The site on this DUF1934 domain-containing protein poses a problem of mixed chemistry. Its strands display lysine and arginine beside aromatic rings and methionine, so a partner must accommodate charged groups that prefer water next to surfaces that prefer burial.

Target sequence: MTMQNTDKQDVKVKLNTKISNGDETDTYEIVTSGTTFTKGNALYLQYTEEDDNGKTYTTLKFKEADALLMRSGVVKMRQVFSLSEVTNGHYESIYGTMATQTRTKLISHLWDEKKREGKFLFDYELFMQGNLLGQYEMVITYKEVT

Starting antibody Fv: VH: QVQLQESGAELVRPGASVKLSCKASGYTFTDHDMNWVKQRPGQGLEWIGNIDPGTGRTNYNQKFKDKATLTVDKSSNTAYIQLSSPTSEDSAVYYCTRQGHLFDYWGQGTTLTVSA VL: DIQLTQSPALMSASPGEKVTMTCSASSSELDIYWYQQKPRSSPKPWIYLTEDLLSGVPARFSGSGSGTSYSLTISSMEAEDAATYYCQQQGLDPYTFGGGTKLELK

Here is the predicted structure of the unmutated complex.
């Protein structure tokens, strides 16, 4: 077993998601503060998102080339990224709980030791209730603060 | 240090409304939702609901929406739970607990006894 | 509502024994949080996202889960581990807890 919360590192987090559906393209950008830490072979990135409806507490866990994205709070979502299979998850809104599926095309994590900066890239298709919602390109960067 | 200090034990008669408090310190009060949790003797934990201290917006467990009212006072960093028309079923320990990526900090609990 | 069923409700173990307790969820695709509570004390965060120990939690603790079945394991019981353990989910409204497993020192 490796280290616990005593090794948490504050970071600045930037999340960019591009969503393509047919000829429509939407982008979303979030800039926030968060923390990273390592436990065993897993890397964790935690941050909070806030919108007009309230706060969402987000954790990204990256281990052995797979990833888990968990959201709780005003948005509730569980999403697993795996290149080996289509994964199941859920999304809960005020309108109820919807089953999701994720077909992951790319998972990448790069760490720049000189800049103390990391970058996750996820390319995937998201399905909700069995229907394709779109092609997602999600980029998450995090940089240690001093 | 993050601390949640709850009000002292209460003994009330049935029907006498009661308001319990939870004073937060050691962090920015509006950065975290505050949850309330009920624990009856020999029974488990029940989530009552939470409140966003920045906006006052609440989210209640349906079971408690007619029993509990959650409020905050931002100027004193204090969250409140008010219990309407208490009965013996409301006798319990009431915890406030801060929302992080889980319920990360808990108050010491307030014992409420509703005695006829 | 998501129902979490913990078993056993009560168990005991001698120092050095391996302890395993379970939390069964009424739905899959959840992650489970664990809290330790000692008498006259509030619950303490213990395990995050099914398997991740919180700060200060001894390494003899571990968590795991698959499908609807989750467990908390103590590899070697110590006297200070005697407590009640609660599982919780925050993936769906309302947030719910298990009924608890009381672990006593034998």
């Amino acid at each position: 077993m490796t280290m616990q919360n005593t090794d948490k590192q504050d970071v600045k987090v930037k999340l960019n998601t591009k969503i393509s559906n047919g000829d429509e393209t939407d982008t979303y950008e979030i800039v926030t503060s968060g923390t990273t830490f390592t436990k065993g072979n897993a890397l964790y990135l935690q941050y909070t998102e806030e919108d007009d409806n309230g706060k969402t507490y987000t954790t990204l866990k990256f281990k052995e080339a797979d990833a888990l994205l968990m959201r709780s709070g005003v948005v509730k979502m569980r999403q697993v990224f795996s290149l080996s299979e289509v994964t199941n998850g859920h999304y809960e809104s005020i309108y109820g709980t919807m089953a999701t599926q994720t077909r992951t095309k790319l998972i990448s994590h790069l760490w720049d030791e000189k800049k103390r900066e990391g970058k996750f890239l996820f390319d995937y298709e998201l399905f909700m209730q069995g229907n394709l919602l779109g092609q997602y390109e999600m980029v998450i960067t995090y940089k240690e603060v001093t | 240090q993050v601390q949640l200090q709850e009000s002292g034990a209460e003994l009330v008669r049935p029907g006498a409304s009661v308001k319990l408090s939870c004073k937060a310190s050691g962090y920015t009060f509006t950065d975290h939702d505050m949850n309330w949790v009920k624990q009856r003797p020999g029974q488990g934990l029940e989530w009552i609901g939470n409140i966003d201290p920045g906006t006052g917006r609440t989210n209640y467990n349906q079971k408690f929406k007619d029993k509990a009212t959650l409020t905050v006072d931002k100027s004193s960093n204090t969250a409140y739970i008010q219990l309407s028309s208490p009965t013996s079923e409301d006798s319990a320990v009431y915890y406030c607990t801060r929302q992080g990526h889980l319920f990360d900090y808990w108050g010491q609990g307030t014992t409420l006894t509703v005695s006829a | 509502d998501i129902q979490l069923t913990q078993s056993p409700a009560l168990m005991s173990a001698s120092p050095g024994e391996k302890v395993t307790m379970t939390c069964s969820a009424s739905s899959s695709e959840l992650d489970i949080y664990w809290y330790q509570q000692k008498p006259r004390s509030s619950p303490k965060p213990w395990i995050y996202l099914t398997e991740d120990l919180l700060s200060g939690v001894p390494a003899r603790f571990s968590g795991s889960g698959s499908g609807t079945s989750y467990s908390l394991t103590i590899s070697s019981m110590e006297a200070e581990d005697a407590a009640t353990y609660y599982c919780q989910q925050q993936g769906l409204d309302p947030y719910t807890f298990g009924g608890g497993t009381k672990l006593e020192l034998k």

All structures and binding effects here are computed rather than measured. Binder residues are marked HC (heavy chain) or LC (light chain), and unmarked residues are the target's. Numbering is sequential along each chain. Each design is compared with its parent, the best design so far.

## Design 1: LC 30 and 51

The predicted outcome of LC leucine 30 to glutamate and LC glutamate 51 to arginine is a large loss of engagement. LC Glu51 forms a salt bridge with Lys61, whereas the arginine finds no steady partner. LC position 30 stays peripheral, but two backbone hydrogen bonds to His90 disappear elsewhere. Charge reversal beside a lysine probably contributes.

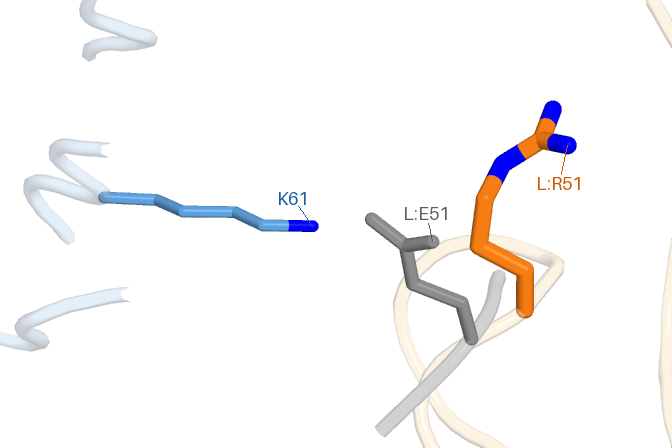
LC glutamate 51 to arginine near Lys61, with the old side chain gray, the new one orange and target residues blue. Only one of the repeated predictions is pictured each time, with dashes for its possible hydrogen bonds; the discussion ignores those that don't recur across predictions.

## Design 2: LC 53 and 91

Against the parent, LC leucine 53 to glycine with LC glycine 91 to tyrosine is computed to be worse. The first gives up packing against Lys39. The second trades a backbone hydrogen bond to His90 for packing against Met77 and His90, apparently insufficient compensation.

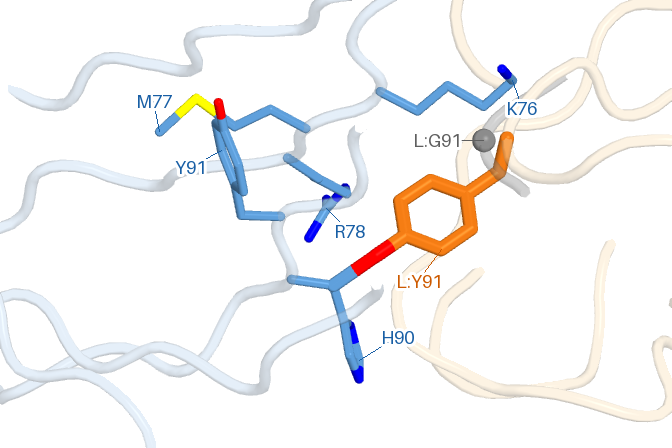
LC glycine 91 to tyrosine near Met77, Arg78 and His90.

## Design 3: HC 33 and LC 92

With HC aspartate 33 to arginine and LC leucine 92 to isoleucine, the binder is expected to bind far less avidly. In the parent, HC Asp33 pairs with Lys55, and LC Leu92 rests against His90, Glu92 and Thr97. The variant cannot be placed reliably, so repulsion from Lys55 remains a conjecture.

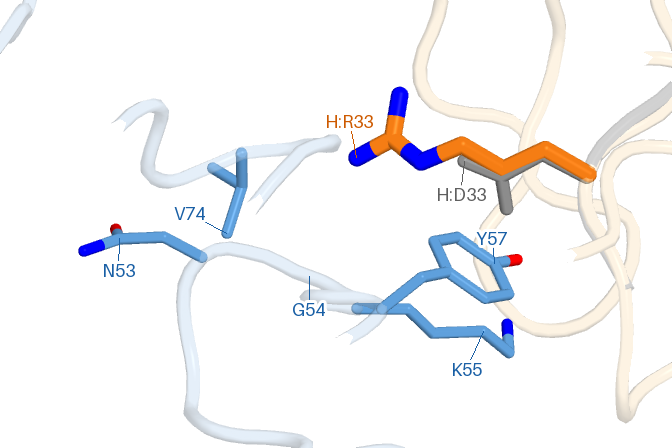
HC aspartate 33 to arginine, laid onto the parent's pose, near Lys55 and Tyr57.

## Design 4: HC 99 and LC 53

The modelled outcome of HC glutamine 99 to glutamate and LC leucine 53 to methionine is an improvement. HC position 99 still lies against Tyr57, while LC position 53 exchanges packing against Lys39 for a backbone hydrogen bond. The benefit may be indirect: new hydrogen bonds join HC His101 to the backbones of Tyr47 and Thr58, and LC Gln90 to Ser72. Both substitutions are carried forward.

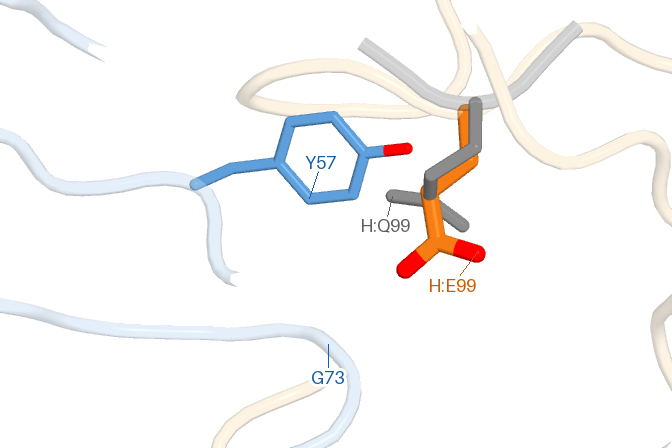
HC glutamine 99 to glutamate near Tyr57 and Gly73.

## Design 5: HC 33 and LC 29

Relative to the new parent, HC aspartate 33 to asparagine with LC glutamate 29 to glycine is predicted to be worse. The asparagine keeps a backbone hydrogen bond to Tyr57 but loses the salt bridge to Lys55, and the glycine loses another to Arg78. Either could matter.

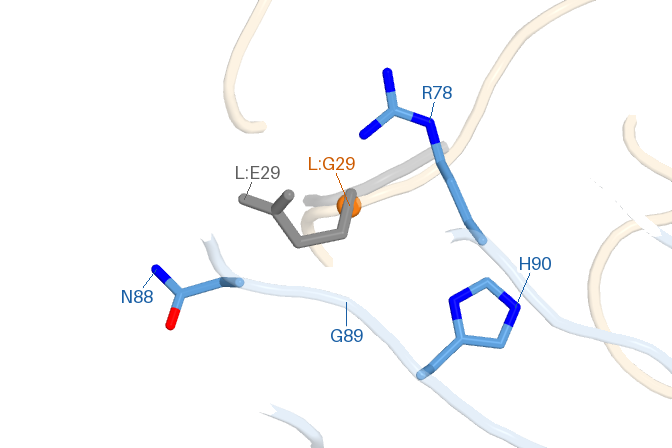
LC glutamate 29 to glycine near Arg78, Asn88 and His90.

## Design 6: HC 31 and LC 30

With HC aspartate 31 to tyrosine and LC leucine 30 to tyrosine, predictions suggest less avid binding. HC position 31 remains marginal. LC Tyr30 settles against His90, which loses its contacts with LC Gly91 and LC Leu92, so the ring may displace useful neighbors.

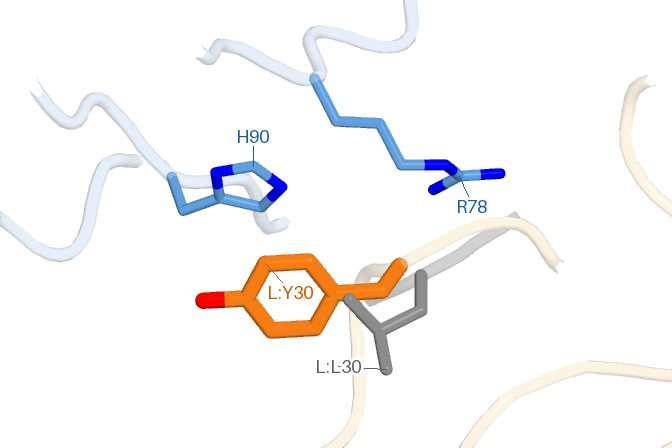
LC leucine 30 to tyrosine near Arg78 and His90.

## Design 7: LC 55 and 91

The computed outcome of LC serine 55 to arginine and LC glycine 91 to histidine is a loss. LC position 55 shifts its hydrogen bonding from Met3 to Thr2. The histidine meets Met70 and Arg78 but forfeits the backbone bond to His90, and the bridge between LC Glu29 and Arg78 breaks.

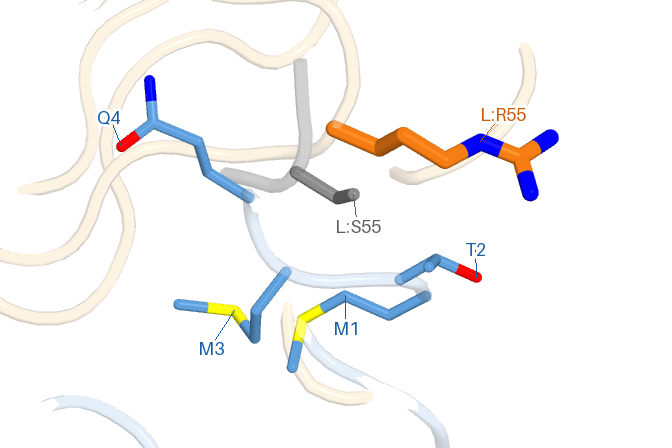
LC serine 55 to arginine near Thr2 and Met3.

## Design 8: LC 48 and 52

Against the parent, LC tyrosine 48 to arginine with LC aspartate 52 to asparagine is predicted to be far worse. The tyrosine's hydrogen bonds to Gln46 and Thr59 vanish, as do the aspartate's links to Tyr44 and Lys61. The binder shifts, bringing the arginine to Asp66 and Glu85 and the asparagine to Asn88. New salt bridges need not signal a better fit.

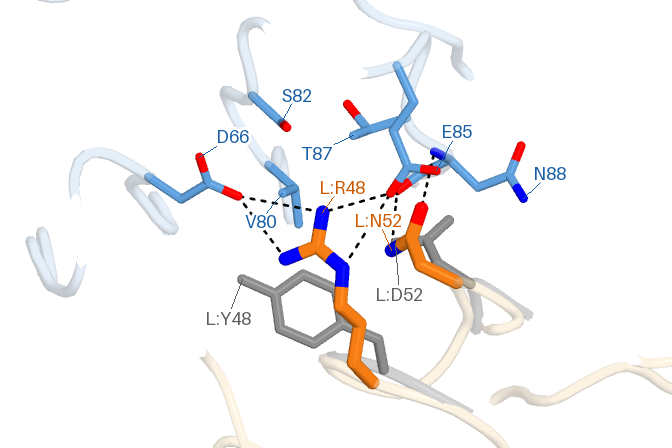
LC tyrosine 48 to arginine and LC aspartate 52 to asparagine near Asp66, Glu85 and Asn88, with the parent laid onto the new pose.

## Design 9: LC 90 and 92

With LC glutamine 90 to isoleucine and LC leucine 92 to tyrosine, the binder is expected to bind more avidly. The isoleucine stays against Ser72 without hydrogen bonding. The tyrosine loses packing with Glu92 but adds a hydrogen bond to its His90 contact, a plausible source of the gain. Elsewhere, HC Asp33 trades its Lys55 bridge for more contact with Tyr57. Both substitutions are kept.

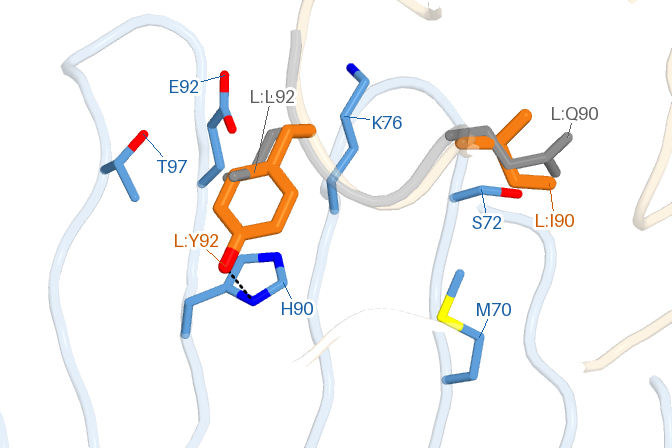
LC glutamine 90 to isoleucine and LC leucine 92 to tyrosine near Ser72, His90 and Glu92.

## Design 10: LC 29 and 52

The predicted outcome of LC glutamate 29 to glycine and LC aspartate 52 to leucine is an improvement. These positions surrender salt bridges to Arg78 and Lys61, but the leucine nestles among Phe37, Lys39 and Tyr44, and HC Asp33 regains Lys55. Two rings and a lysine's hydrocarbon stem suit a nonpolar partner. Since the same glycine appears in the unsuccessful design 5, leucine is the likelier contributor, though it is never tested alone. Both are carried forward.

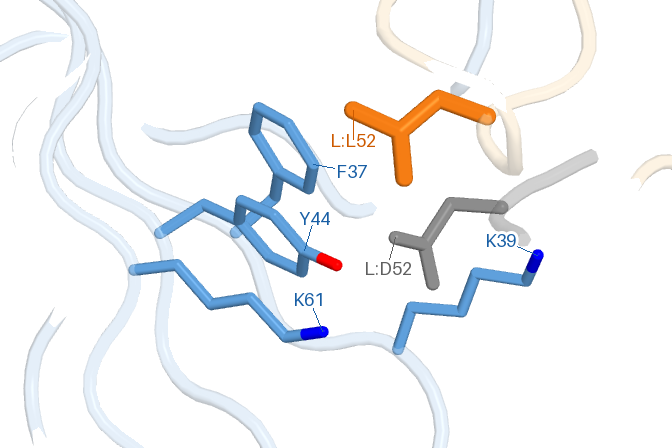
LC aspartate 52 to leucine near Phe37, Lys39, Tyr44 and Lys61.

## Design 11: LC 29 and 51

Compared with this parent, LC glycine 29 to serine with LC glutamate 51 to isoleucine is modelled as worse. The serine, like glycine, only grazes the target. The isoleucine loses hydrogen bonds to Lys39 and Tyr44 and the bridge to Lys61, suggesting that this position needs its carboxylate.

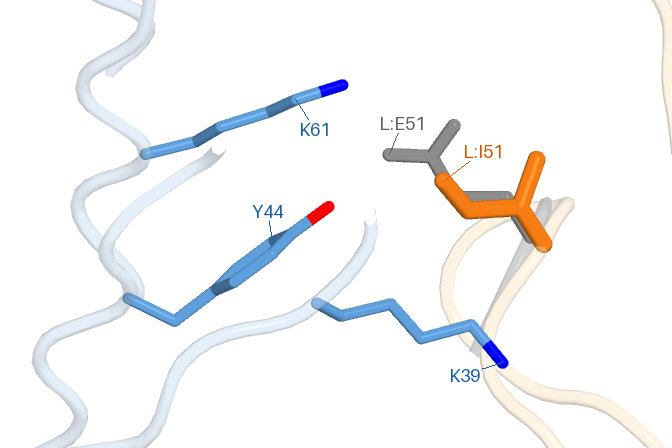
LC glutamate 51 to isoleucine near Lys39, Tyr44 and Lys61.

## Design 12: HC 52 and LC 52

With HC aspartate 52 to glutamate and LC leucine 52 to tyrosine, far less avid binding is predicted. The longer acid no longer pairs with Lys55, and neither does HC Asp33. The tyrosine retains Phe37 and Lys39 but loses Tyr44. Size may matter at either position.

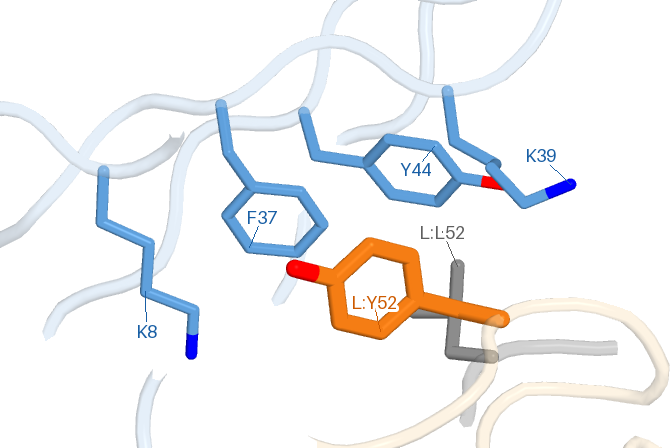
LC leucine 52 to tyrosine near Phe37, Lys39 and Tyr44.

## Design 13: LC 55 and 91

The modelled outcome of LC serine 55 to tyrosine and LC glycine 91 to glutamate is a loss. The tyrosine engages Thr2, and the glutamate replaces a backbone bond to His90 with contacts to Met70, Arg78 and His90. Meanwhile, LC Asp31 leaves Met70 and LC Glu51 loses its bond to Lys39. These exchanges do not clearly explain the decline.

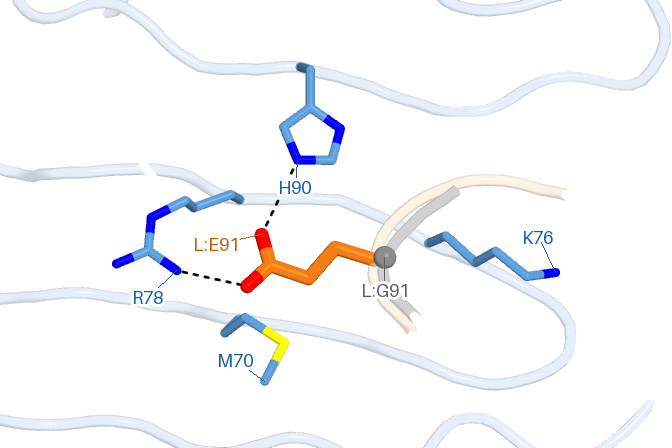
LC glycine 91 to glutamate near Met70, Arg78 and His90.

## Design 14: LC 48 and 91

Against the parent, LC tyrosine 48 to lysine with LC glycine 91 to threonine is computed to be far worse. The threonine preserves the backbone bond to His90. The lysine replaces a ring now in only light contact and puts positive charge beside Lys8, making repulsion a plausible cause.

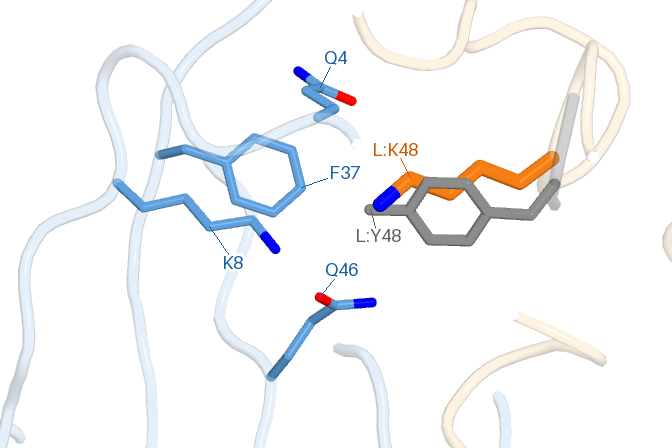
LC tyrosine 48 to lysine near Lys8, Phe37 and Gln46.

## Design 15: LC 29 and 48

With LC glycine 29 to alanine and LC tyrosine 48 to leucine, the binder is expected to bind less avidly. Both positions merely brush the target before and after. LC Glu51 loses its backbone bond to Lys39, but the contacts otherwise explain little.

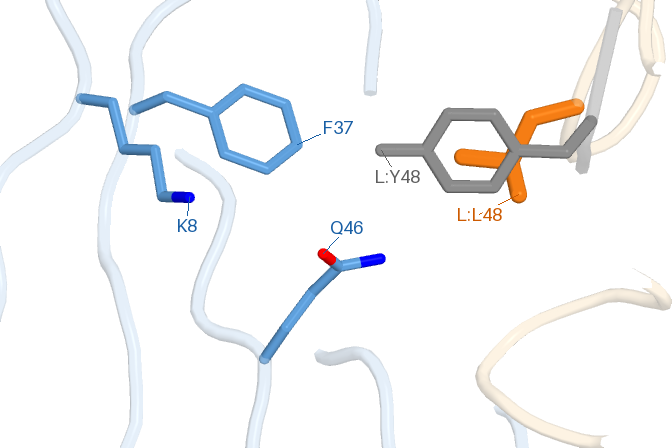
LC tyrosine 48 to leucine near Lys8, Phe37 and Gln46.

## What the site asks of a binder

Design 10 is the best overall and is predicted to bind far better than the start. It carries HC Glu99, LC Gly29, LC Leu52, LC Met53, LC Ile90 and LC Tyr92.

Its sequence: VH: QVQLQESGAELVRPGASVKLSCKASGYTFTDHDMNWVKQRPGQGLEWIGNIDPGTGRTNYNQKFKDKATLTVDKSSNTAYIQLSSPTSEDSAVYYCTREGHLFDYWGQGTTLTVSA VL: DIQLTQSPALMSASPGEKVTMTCSASSSGLDIYWYQQKPRSSPKPWIYLTELMLSGVPARFSGSGSGTSYSLTISSMEAEDAATYYCQQIGYDPYTFGGGTKLELK

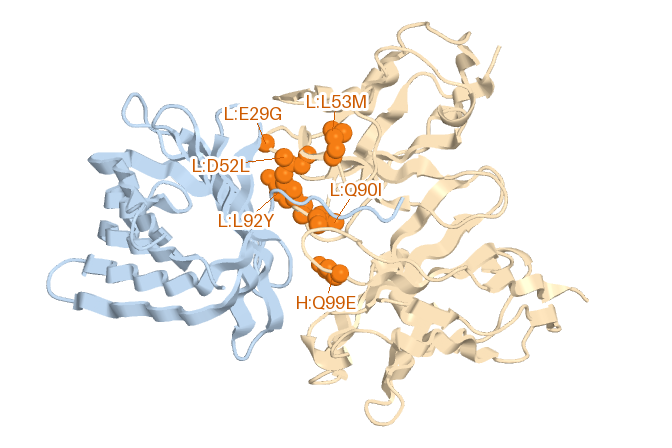
The final complex, with the target pale blue, the binder pale orange and side chains that differ from the start as orange spheres.

Because substitutions come in pairs, single-position preferences are inferences. The predictions favor acids facing the target's basic groups: HC Asp33 and HC Asp52 at Lys55, LC Glu51 at Lys61, and the unvaried LC Asp31 at Arg78. They also favor an aliphatic LC Leu52 against Phe37 and Tyr44, with HC Glu99 and HC His101 at Tyr57 and LC Ile90 at Ser72. At His90, the preferred partners are the backbone of LC Gly91 and the hydrogen-bonding aromatic LC Tyr92.

The predictions disfavor neutralizing or reversing the acids at HC 33 and LC 51, lengthening HC Asp52, adding bulk at LC 91, and replacing the framework residue LC Tyr48, especially with a positive charge.